# Antibody substitutions against a bacterial retroviral aspartyl protease

Target sequence: MGTFHVKFTIRNPANPERSLHLEGLVDSGAHFTQVPMTLLEQIGLIPFGTRRVQYADGTVISKPVASAEIQIGDEVTPTVILCGGPSDLILLGAFTLEGLNLGVDPVRKTLVPLIAPQA

Starting antibody Fv, with heavy chain (HC) and light chain (LC) each numbered sequentially: VH: QVQLVQSGGGVVQPRRSLRLSCAASGFTFSDNDMHWVRQAPGKGLEWVAVILRSGGNAYYADSVKGRFTVSRDNSKNTLYLQMNSLRAEDTSVYYCARVEPLPTDNGDSTYALGTWGQGTLVTVSS VL: QPVLTQPPSASGSPGQRVTISCSGSSSSIGIGPVNWYQQLPGTAPKLLIYSDNKRPSGVPDRFSGSKSGTSASLAISGLQSEDEAVYYCAALDLSRAGLPVFGGGTKLTVL

The predicted pose of the binder on its target:
């Protein structure tokens, strides 16, 4: 199981000039993309609810969530962002990567295009 | 017992100003983000503004940016809408509404406008 | 182009089932919760459905909501004369900073 970092852009489409260029950790265990709240505030994102999340030690907490646009390369997707605290990692989650048509190659430590199975 | 009681409406000439008030009771006002939503006569609902519970962040619809200012006084449990440079198209019933965290699955929550004031008519006539 | 599109009207007879659609996009209905509001004549809106398909306390179970992809639906079964109202869908609009947006409303007439 490999982890690696990927550069991405996060933006609020209403304020495209205030996008952020970030580096996020790709970890196969993360469902939600997570960004510290202080960074999300710079681009004006507002939480719309909370989600319970479980850490590896078994603790469960509720975190705010907001919607944002994420871009990697030529792929862009609207996605749900977990609003992290100041010490939380920037994570790229499975929900966002699937919206970008990207999968994870954990051996090569890279993102790969998703090829959807056909019946 | 949860209530939002509105005041401050009326008839006003174009390019004039008006301030609406929304007095809250029956809940801890400082725990809730607050919205303004308006409805022109015979028309649908239009979102106007939100102010977050701390009072430090406010966001506006494009149709009112630069003319309207939302504010709150948590010590008085009151939400305000200052409307400047009023236009005929601002004629509407104005509602204040409280954001409520409502339970979903697995202890998650979502926000919705769960409590509404009674509405205040503002008429801008030339 | 409106962010959320609803039919302007709907009708049904007492006891029947009516559905009201709400069409959005991957940047609205597709990314966040859909709420429904009922506005009876001369009154403030009332939250009817939240988070796509959940009912607040006090809303009868003959009201139901659903979402599929970028579209949402409100269904009313066992239609009653007091259901005559305007129904609004609401969602977040990512193109407007994730701020809320309402559909144009559907005026339901009970025949």
């Amino acid at each position: 199981m490999g982890t690696f970092h990927v550069k991405f852009t996060i933006r609020n489409p209403a304020n495209p000039e205030r996008s952020l260029h970030l580096e996020g950790l790709v970890d196969s265990g993360a469902h939600f993309t997570q960004v510290p709240m202080t960074l999300l505030e710079q681009i004006g994102l507002i939480p719309f609810g909370t989600r319970r999340v479980q850490y590896a030690d078994g603790t469960v907490i509720s975190k705010p969530v907001a919607s944002a646009e994420i871009q990697i390369g030529d792929e862009v997707t609207p996605t749900v962002i977990l609003c992290g605290g100041p010490s939380d990692l920037i994570l790229l989650g499975a929900f966002t990567l699937e919206g970008l048509n990207l999968g994870v190659d954990p051996v090569r430590k890279t993102l790969v295009p998703l090829i959807a199975p056909q019946a | 017992q949860v209530q939002l009681v509105q005041s401050g409406g009326g008839v006003v000439q174009p390019r004039r100003s008006l301030r609406l008030s929304c007095a809250a009771s029956g809940f801890t006002f400082s725990d809730n983000d607050m919205h303004w939503v308006r409805q022109a006569p015979g028309k649908g609902l239009e979102w106007v503004a939100v102010i977050l519970r701390s009072g430090g962040n406010a966001y506006y619809a494009d149709s009112v940016k630069g003319r309207f200012t939302v504010s709150r006084d948590n010590s008085k449990n009151t939400l305000y809408l200052q409307m400047n440079s009023l236009r005929a198209e601002d004629t509407s019933v104005y509602y204040c509404a409280r954001v409520e965290p409502l339970p979903t699955d697995n202890g998650d929550s979502t926000y919705a406008l769960g409590t509404w004031g009674q509405g205040t008519l503002v008429t801008v006539s030339s | 182009q409106p962010v959320l599109t609803q039919p302007p009207s709907a009708s049904g007879s007492p006891g029947q089932r009516v559905t009201i659609s709400c069409s959005g996009s991957s940047s609205s209905i597709g990314i966040g919760p859909v709420n429904w509001y009922q506005q009876l004549p001369g009154t403030a809106p009332k939250l009817l459905i939240y988070s796509d398909n959940k009912r607040p306390s006090g809303v009868p179970d003959r009201f139901s909501g659903s979402k599929s992809g970028t579209s949402a639906s409100l269904a009313i079964s066992g239609l009653q004369s007091e259901d005559e109202a305007v129904y609004y869908c609401a969602a977040l609009d990512l193109s407007r900073a994730g701020l809320p947006v309402f559909g144009g409303g559907t005026k339901l007439t009970v025949l």

All structures and binding effects described here are predicted by computation rather than measured in a laboratory.

## Round 1

Problem: HC L52F and HC N57S in CDR-H2 are combined with LC I29F in CDR-L1. HC L52 only grazes target I46, and the other two make no steady target contact. How does the starting design respond?

Solution: Predicted affinity rises, and this variant becomes the template, the best design so far, on which further substitutions are made. HC F52 packs against target E41 and I46, and HC S57 against E41, while LC F29 has no steady contact at this stage. Nearby, HC Y59 leaves target I46 to rest on R18 and hydrogen-bond to the E41 and G44 backbones. HC S109 loses a hydrogen bond to target R51, and LC I31 loses contact with target P78. A closer CDR-H2 fit may explain the gain, but no single substitution can be credited.

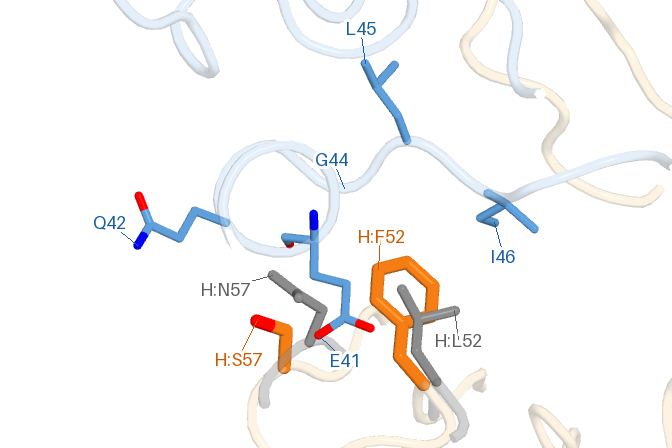
HC L52F and HC N57S near target E41 and I46, with the old binder overlaid on the new pose, old side chains gray, new ones orange and target residues blue. Only one of the repeated predictions is pictured each time, with dashes for its possible hydrogen bonds; the text goes by what most predictions agree on, which may be fewer bonds.

## Round 2

Problem: HC Y111 in CDR-H3 lies against target P47, F48, G49 and T50, sharing a backbone hydrogen bond with F48. What does HC Y111S do?

Solution: Predicted affinity falls sharply, so the template stands. No reliable bound arrangement emerges. Serine retains a hydroxyl but probably cannot cover this target strand as the ring does.

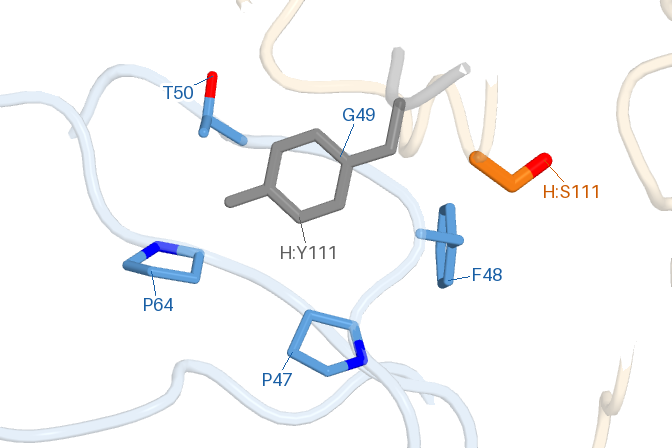
HC Y111S overlaid on the template's pose, beside target P47 to T50.

## Round 3

Problem: HC S109 in CDR-H3 hydrogen-bonds to target T50 through both backbone and side chain. How does HC S109P fare?

Solution: A steep fall in predicted affinity keeps serine in the template. The variant cannot be placed on the target with confidence. Proline lacks both the backbone NH and the hydroxyl, which likely disrupts pairing with the strand.

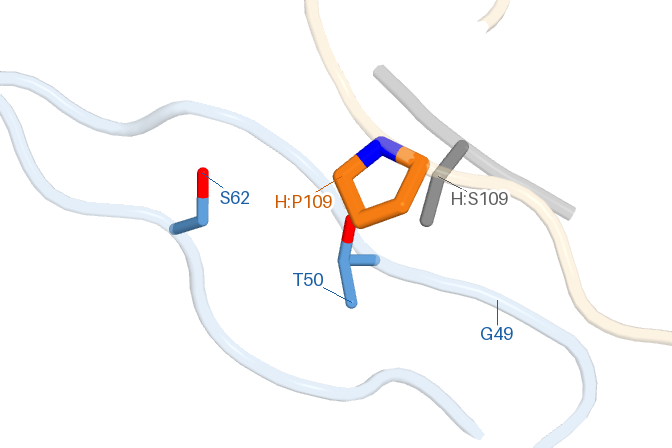
HC S109P overlaid on the template's pose, near target G49, T50 and S62.

## Round 4

Problem: HC G107 in CDR-H3 lightly brushes target R52 and S62. What follows from HC G107F?

Solution: Predicted affinity falls a long way, and glycine stays. The binding geometry becomes uncertain. The ring may crowd the target strand, or the loop may need glycine's backbone freedom.

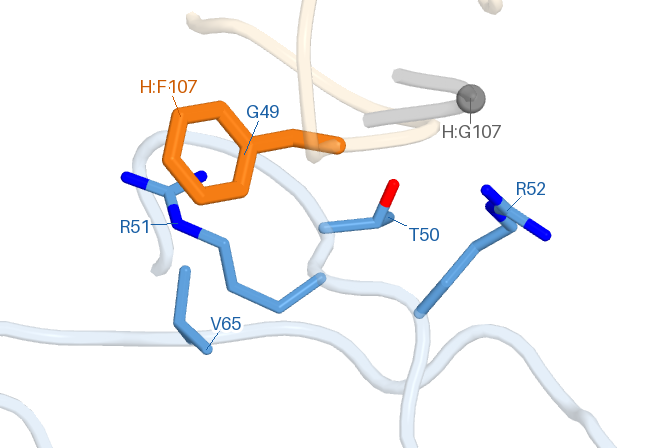
HC G107F overlaid on the template's pose, near target G49 to R52.

## Round 5

Problem: HC Y111N puts an amide in place of the ring covering target P47 to T50. What happens?

Solution: The template is kept, because predicted affinity falls heavily. No dependable complex is modelled. Like serine, asparagine could still make the backbone hydrogen bond, so lost ring packing is the likelier cause.

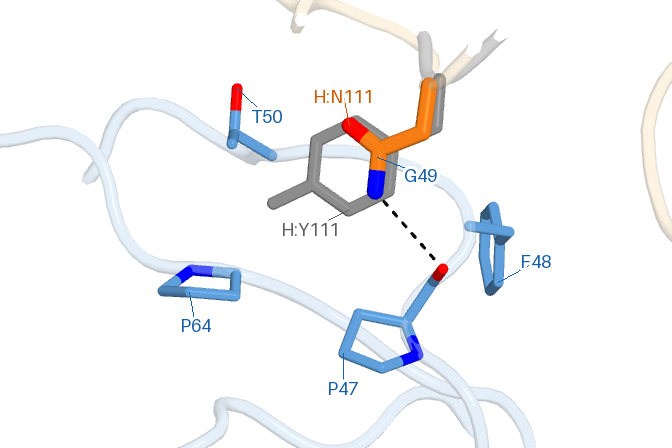
HC Y111N with target P47 to T50 and P64.

## Round 6

Problem: HC D33 in CDR-H1 just reaches target P47. What is the effect of HC D33L?

Solution: Predicted affinity rises greatly, and HC L33 joins the template. Leucine makes glancing contact with target I46 and P47, and LC L94 gains packing against target S67. These small changes hardly explain so large a gain. Plausibly, aspartate is costly to strip of water beside this nonpolar patch, a cost leucine avoids.

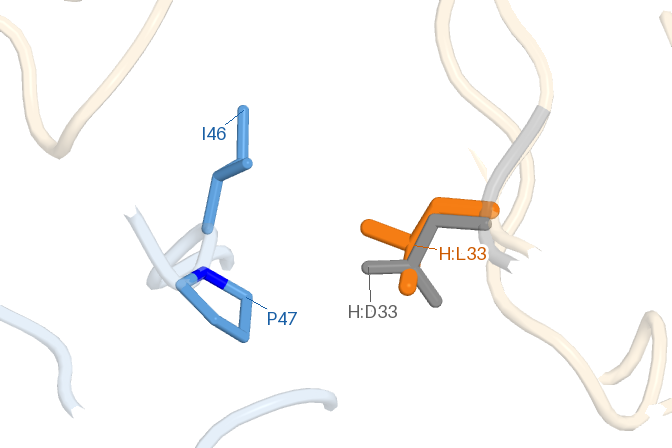
HC D33L beside target I46 and P47.

## Round 7

Problem: HC Y111K offers a long, positively charged side chain where tyrosine rests on target P47 to T50. How does it compare?

Solution: Predicted affinity falls far below that of the template, which is retained. Lysine yields no trustworthy pose, suggesting that a flexible, charged chain cannot replace a flat ring here.

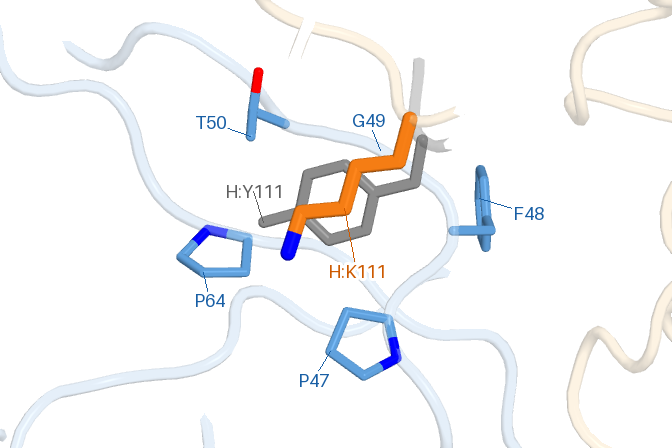
HC Y111K with target P47 to T50 and P64.

## Round 8

Problem: HC Y59 in CDR-H2 packs against target R18 and G44 and hydrogen-bonds to the backbones of E41, Q42 and G44. What does HC Y59H change?

Solution: Predicted affinity falls, so tyrosine remains. Histidine still touches target G44 and forms a hydrogen bond to R18, but the bonds to the backbone disappear. It is probably too short to reach the end of the target helix as the tyrosine hydroxyl does.

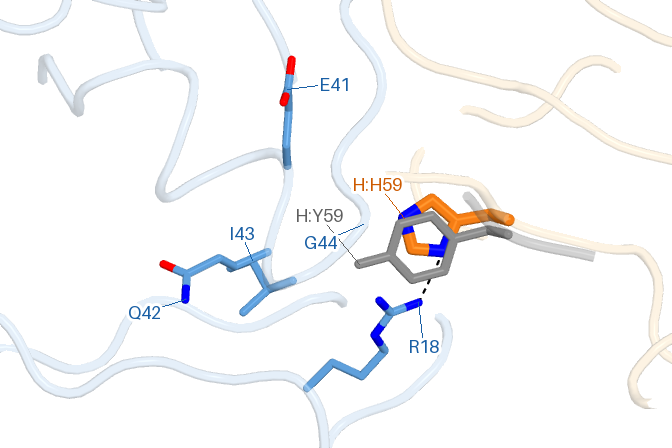
HC Y59H near target R18 and E41 to G44.

## Round 9

Problem: HC S57F, HC Y59N and HC Y111S come together. In the template, HC S57 touches target E41, HC Y59 meets target R18 and the helix end, and HC Y111 covers target P47 to T50. What is the combined effect?

Solution: There is a large fall in predicted affinity, and none of the three is kept. The variant has no well-defined placement. HC Y111S alone is very damaging in round 2 and could suffice here, so the other two cannot be judged.

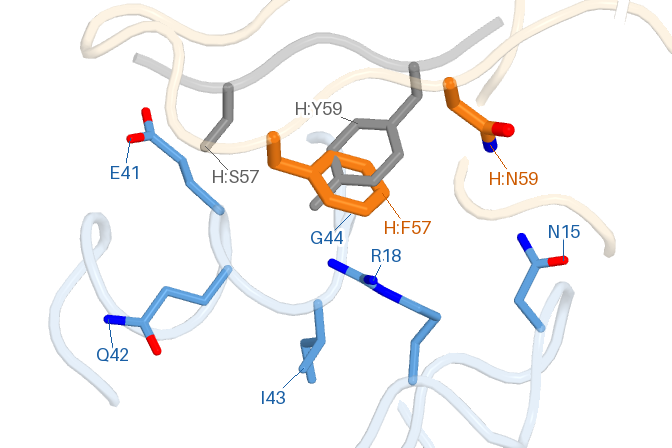
HC Y59N and HC S57F near target R18 and E41 to G44.

## Round 10

Problem: HC Y111R swaps the ring lying on target P47 to T50 for a side chain with a flat, charged tip. What results?

Solution: Predicted affinity falls steeply, leaving the template unchanged. No convincing binding mode appears. With serine, asparagine, lysine and arginine all disfavored, the site seems to need a broad, uncharged ring.

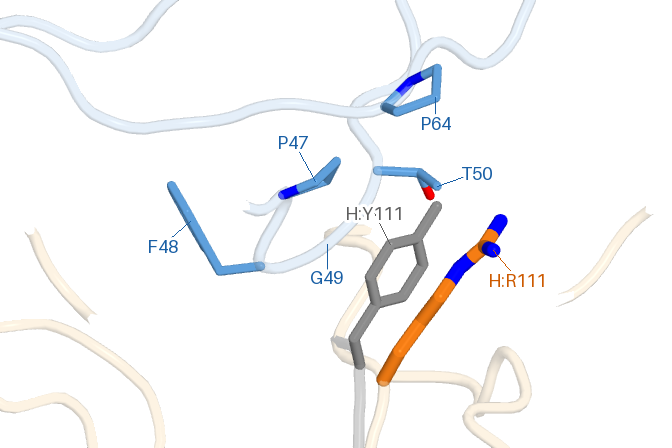
HC Y111R overlaid on the template's pose, beside target P47 to T50.

## Round 11

Problem: LC G32 in CDR-L1 has no lasting contact with the target. How does LC G32P affect the design?

Solution: Predicted affinity rises, and the template takes on LC P32. Proline makes no steady target contact either, and LC L94 loses its packing against target S67, so the contacts do not explain the gain. Proline may stiffen the loop in a useful shape.

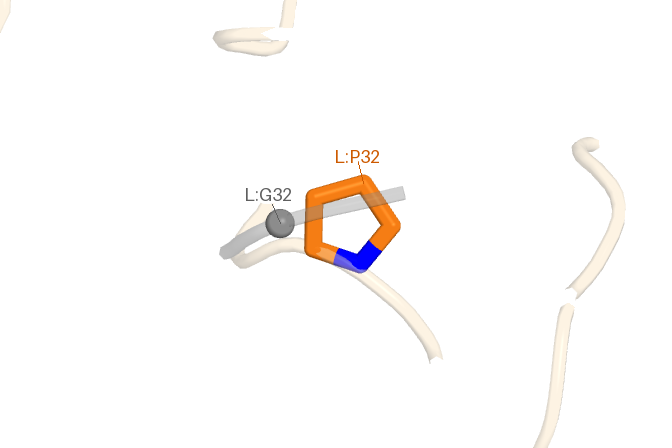
LC G32P, with no target residue close enough to be drawn.

## Round 12

Problem: HC F52L, HC G107N and HC S109T are made at once. HC F52 sits against target E41, L45 and I46, HC G107 skims target R52 and S62, and HC S109 hydrogen-bonds to target T50. How does this set fare?

Solution: Predicted affinity falls sharply, and the set is discarded. The pose is too uncertain to reveal new contacts. Reduced packing in CDR-H2 or crowding in CDR-H3 could contribute, but the effects cannot be separated.

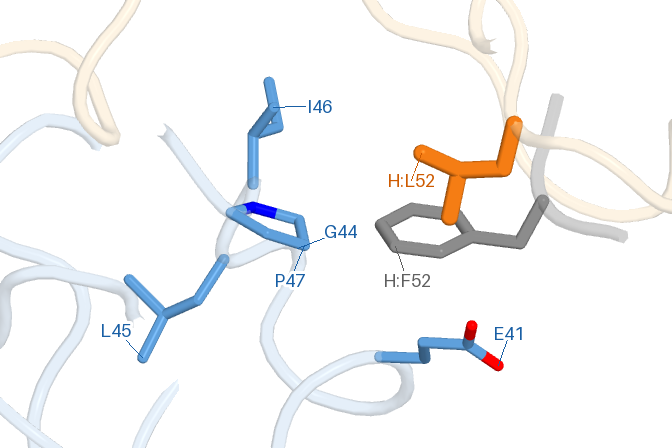
HC F52L near target E41, L45 and I46.

## Round 13

Problem: HC F52G puts glycine where phenylalanine meets target E41, L45 and I46. What is the outcome?

Solution: Phenylalanine stays, as predicted affinity falls greatly without it. No clear bound position is found. Removing the side chain probably leaves a gap over target L45 and I46, and may also loosen CDR-H2.

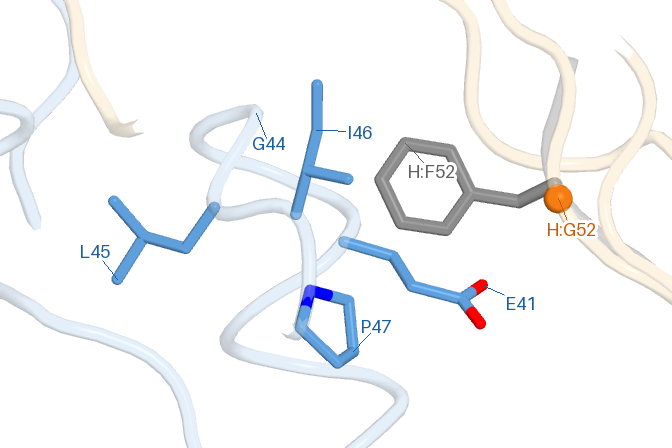
HC F52G overlaid on the template's pose, near target E41, L45 and I46.

## Round 14

Problem: LC L99 in CDR-L3 packs against target I46. What does LC L99I do?

Solution: Predicted affinity holds about level, and the template keeps leucine. Isoleucine only grazes target I46, while HC V50 gains packing there, perhaps compensating.

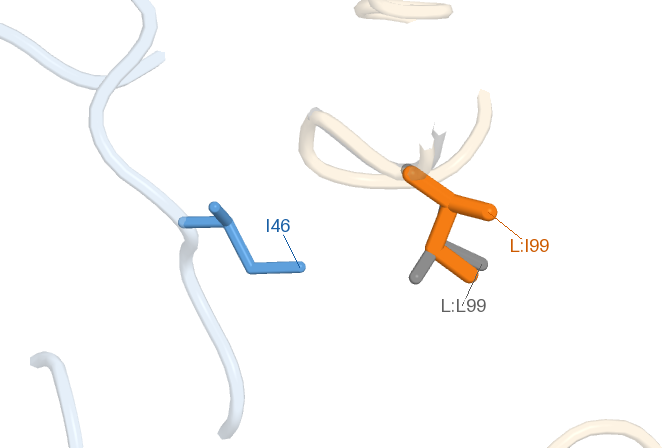
LC L99I beside target I46.

## What the target wants

The best design is the template from round 11, carrying HC D33L, HC L52F, HC N57S, LC I29F and LC G32P. Its predicted affinity is far above that of the starting design, and its interface is modelled with confidence.

Final sequence: VH: QVQLVQSGGGVVQPRRSLRLSCAASGFTFSDNLMHWVRQAPGKGLEWVAVIFRSGGSAYYADSVKGRFTVSRDNSKNTLYLQMNSLRAEDTSVYYCARVEPLPTDNGDSTYALGTWGQGTLVTVSS VL: QPVLTQPPSASGSPGQRVTISCSGSSSSFGIPPVNWYQQLPGTAPKLLIYSDNKRPSGVPDRFSGSKSGTSASLAISGLQSEDEAVYYCAALDLSRAGLPVFGGGTKLTVL

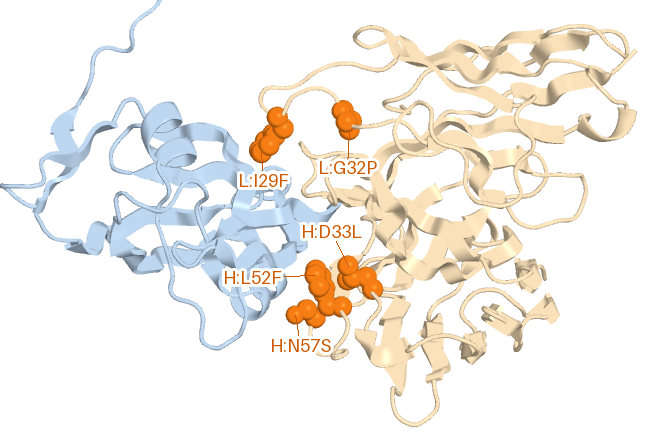
The whole final complex, with the target pale blue, the binder pale orange and side chains that differ from the start as orange spheres.

The predictions favor a CDR-H3 that pairs with the target strand from F48 to R52. This calls for tyrosine at HC 111, a hydrogen-bonding serine at HC 109 and glycine at HC 107, with HC N106 and HC D108 adding hydrogen bonds to target R52.

Around target L45, I46 and P47, they favor nonpolar side chains: phenylalanine at HC 52, leucine at HC 33, and leucine or isoleucine at LC 99. At HC 59, tyrosine provides the reach to the backbone at the helix end. In CDR-L1, proline is preferred to glycine at LC 32. LC F29 packs against target P13, S67, A68 and P78 in the final model, although its own contribution is never isolated.

The predictions argue against aspartate at HC 33, glycine at HC 52, histidine at HC 59, a bulky ring at HC 107, proline at HC 109, and small polar or positively charged side chains at HC 111.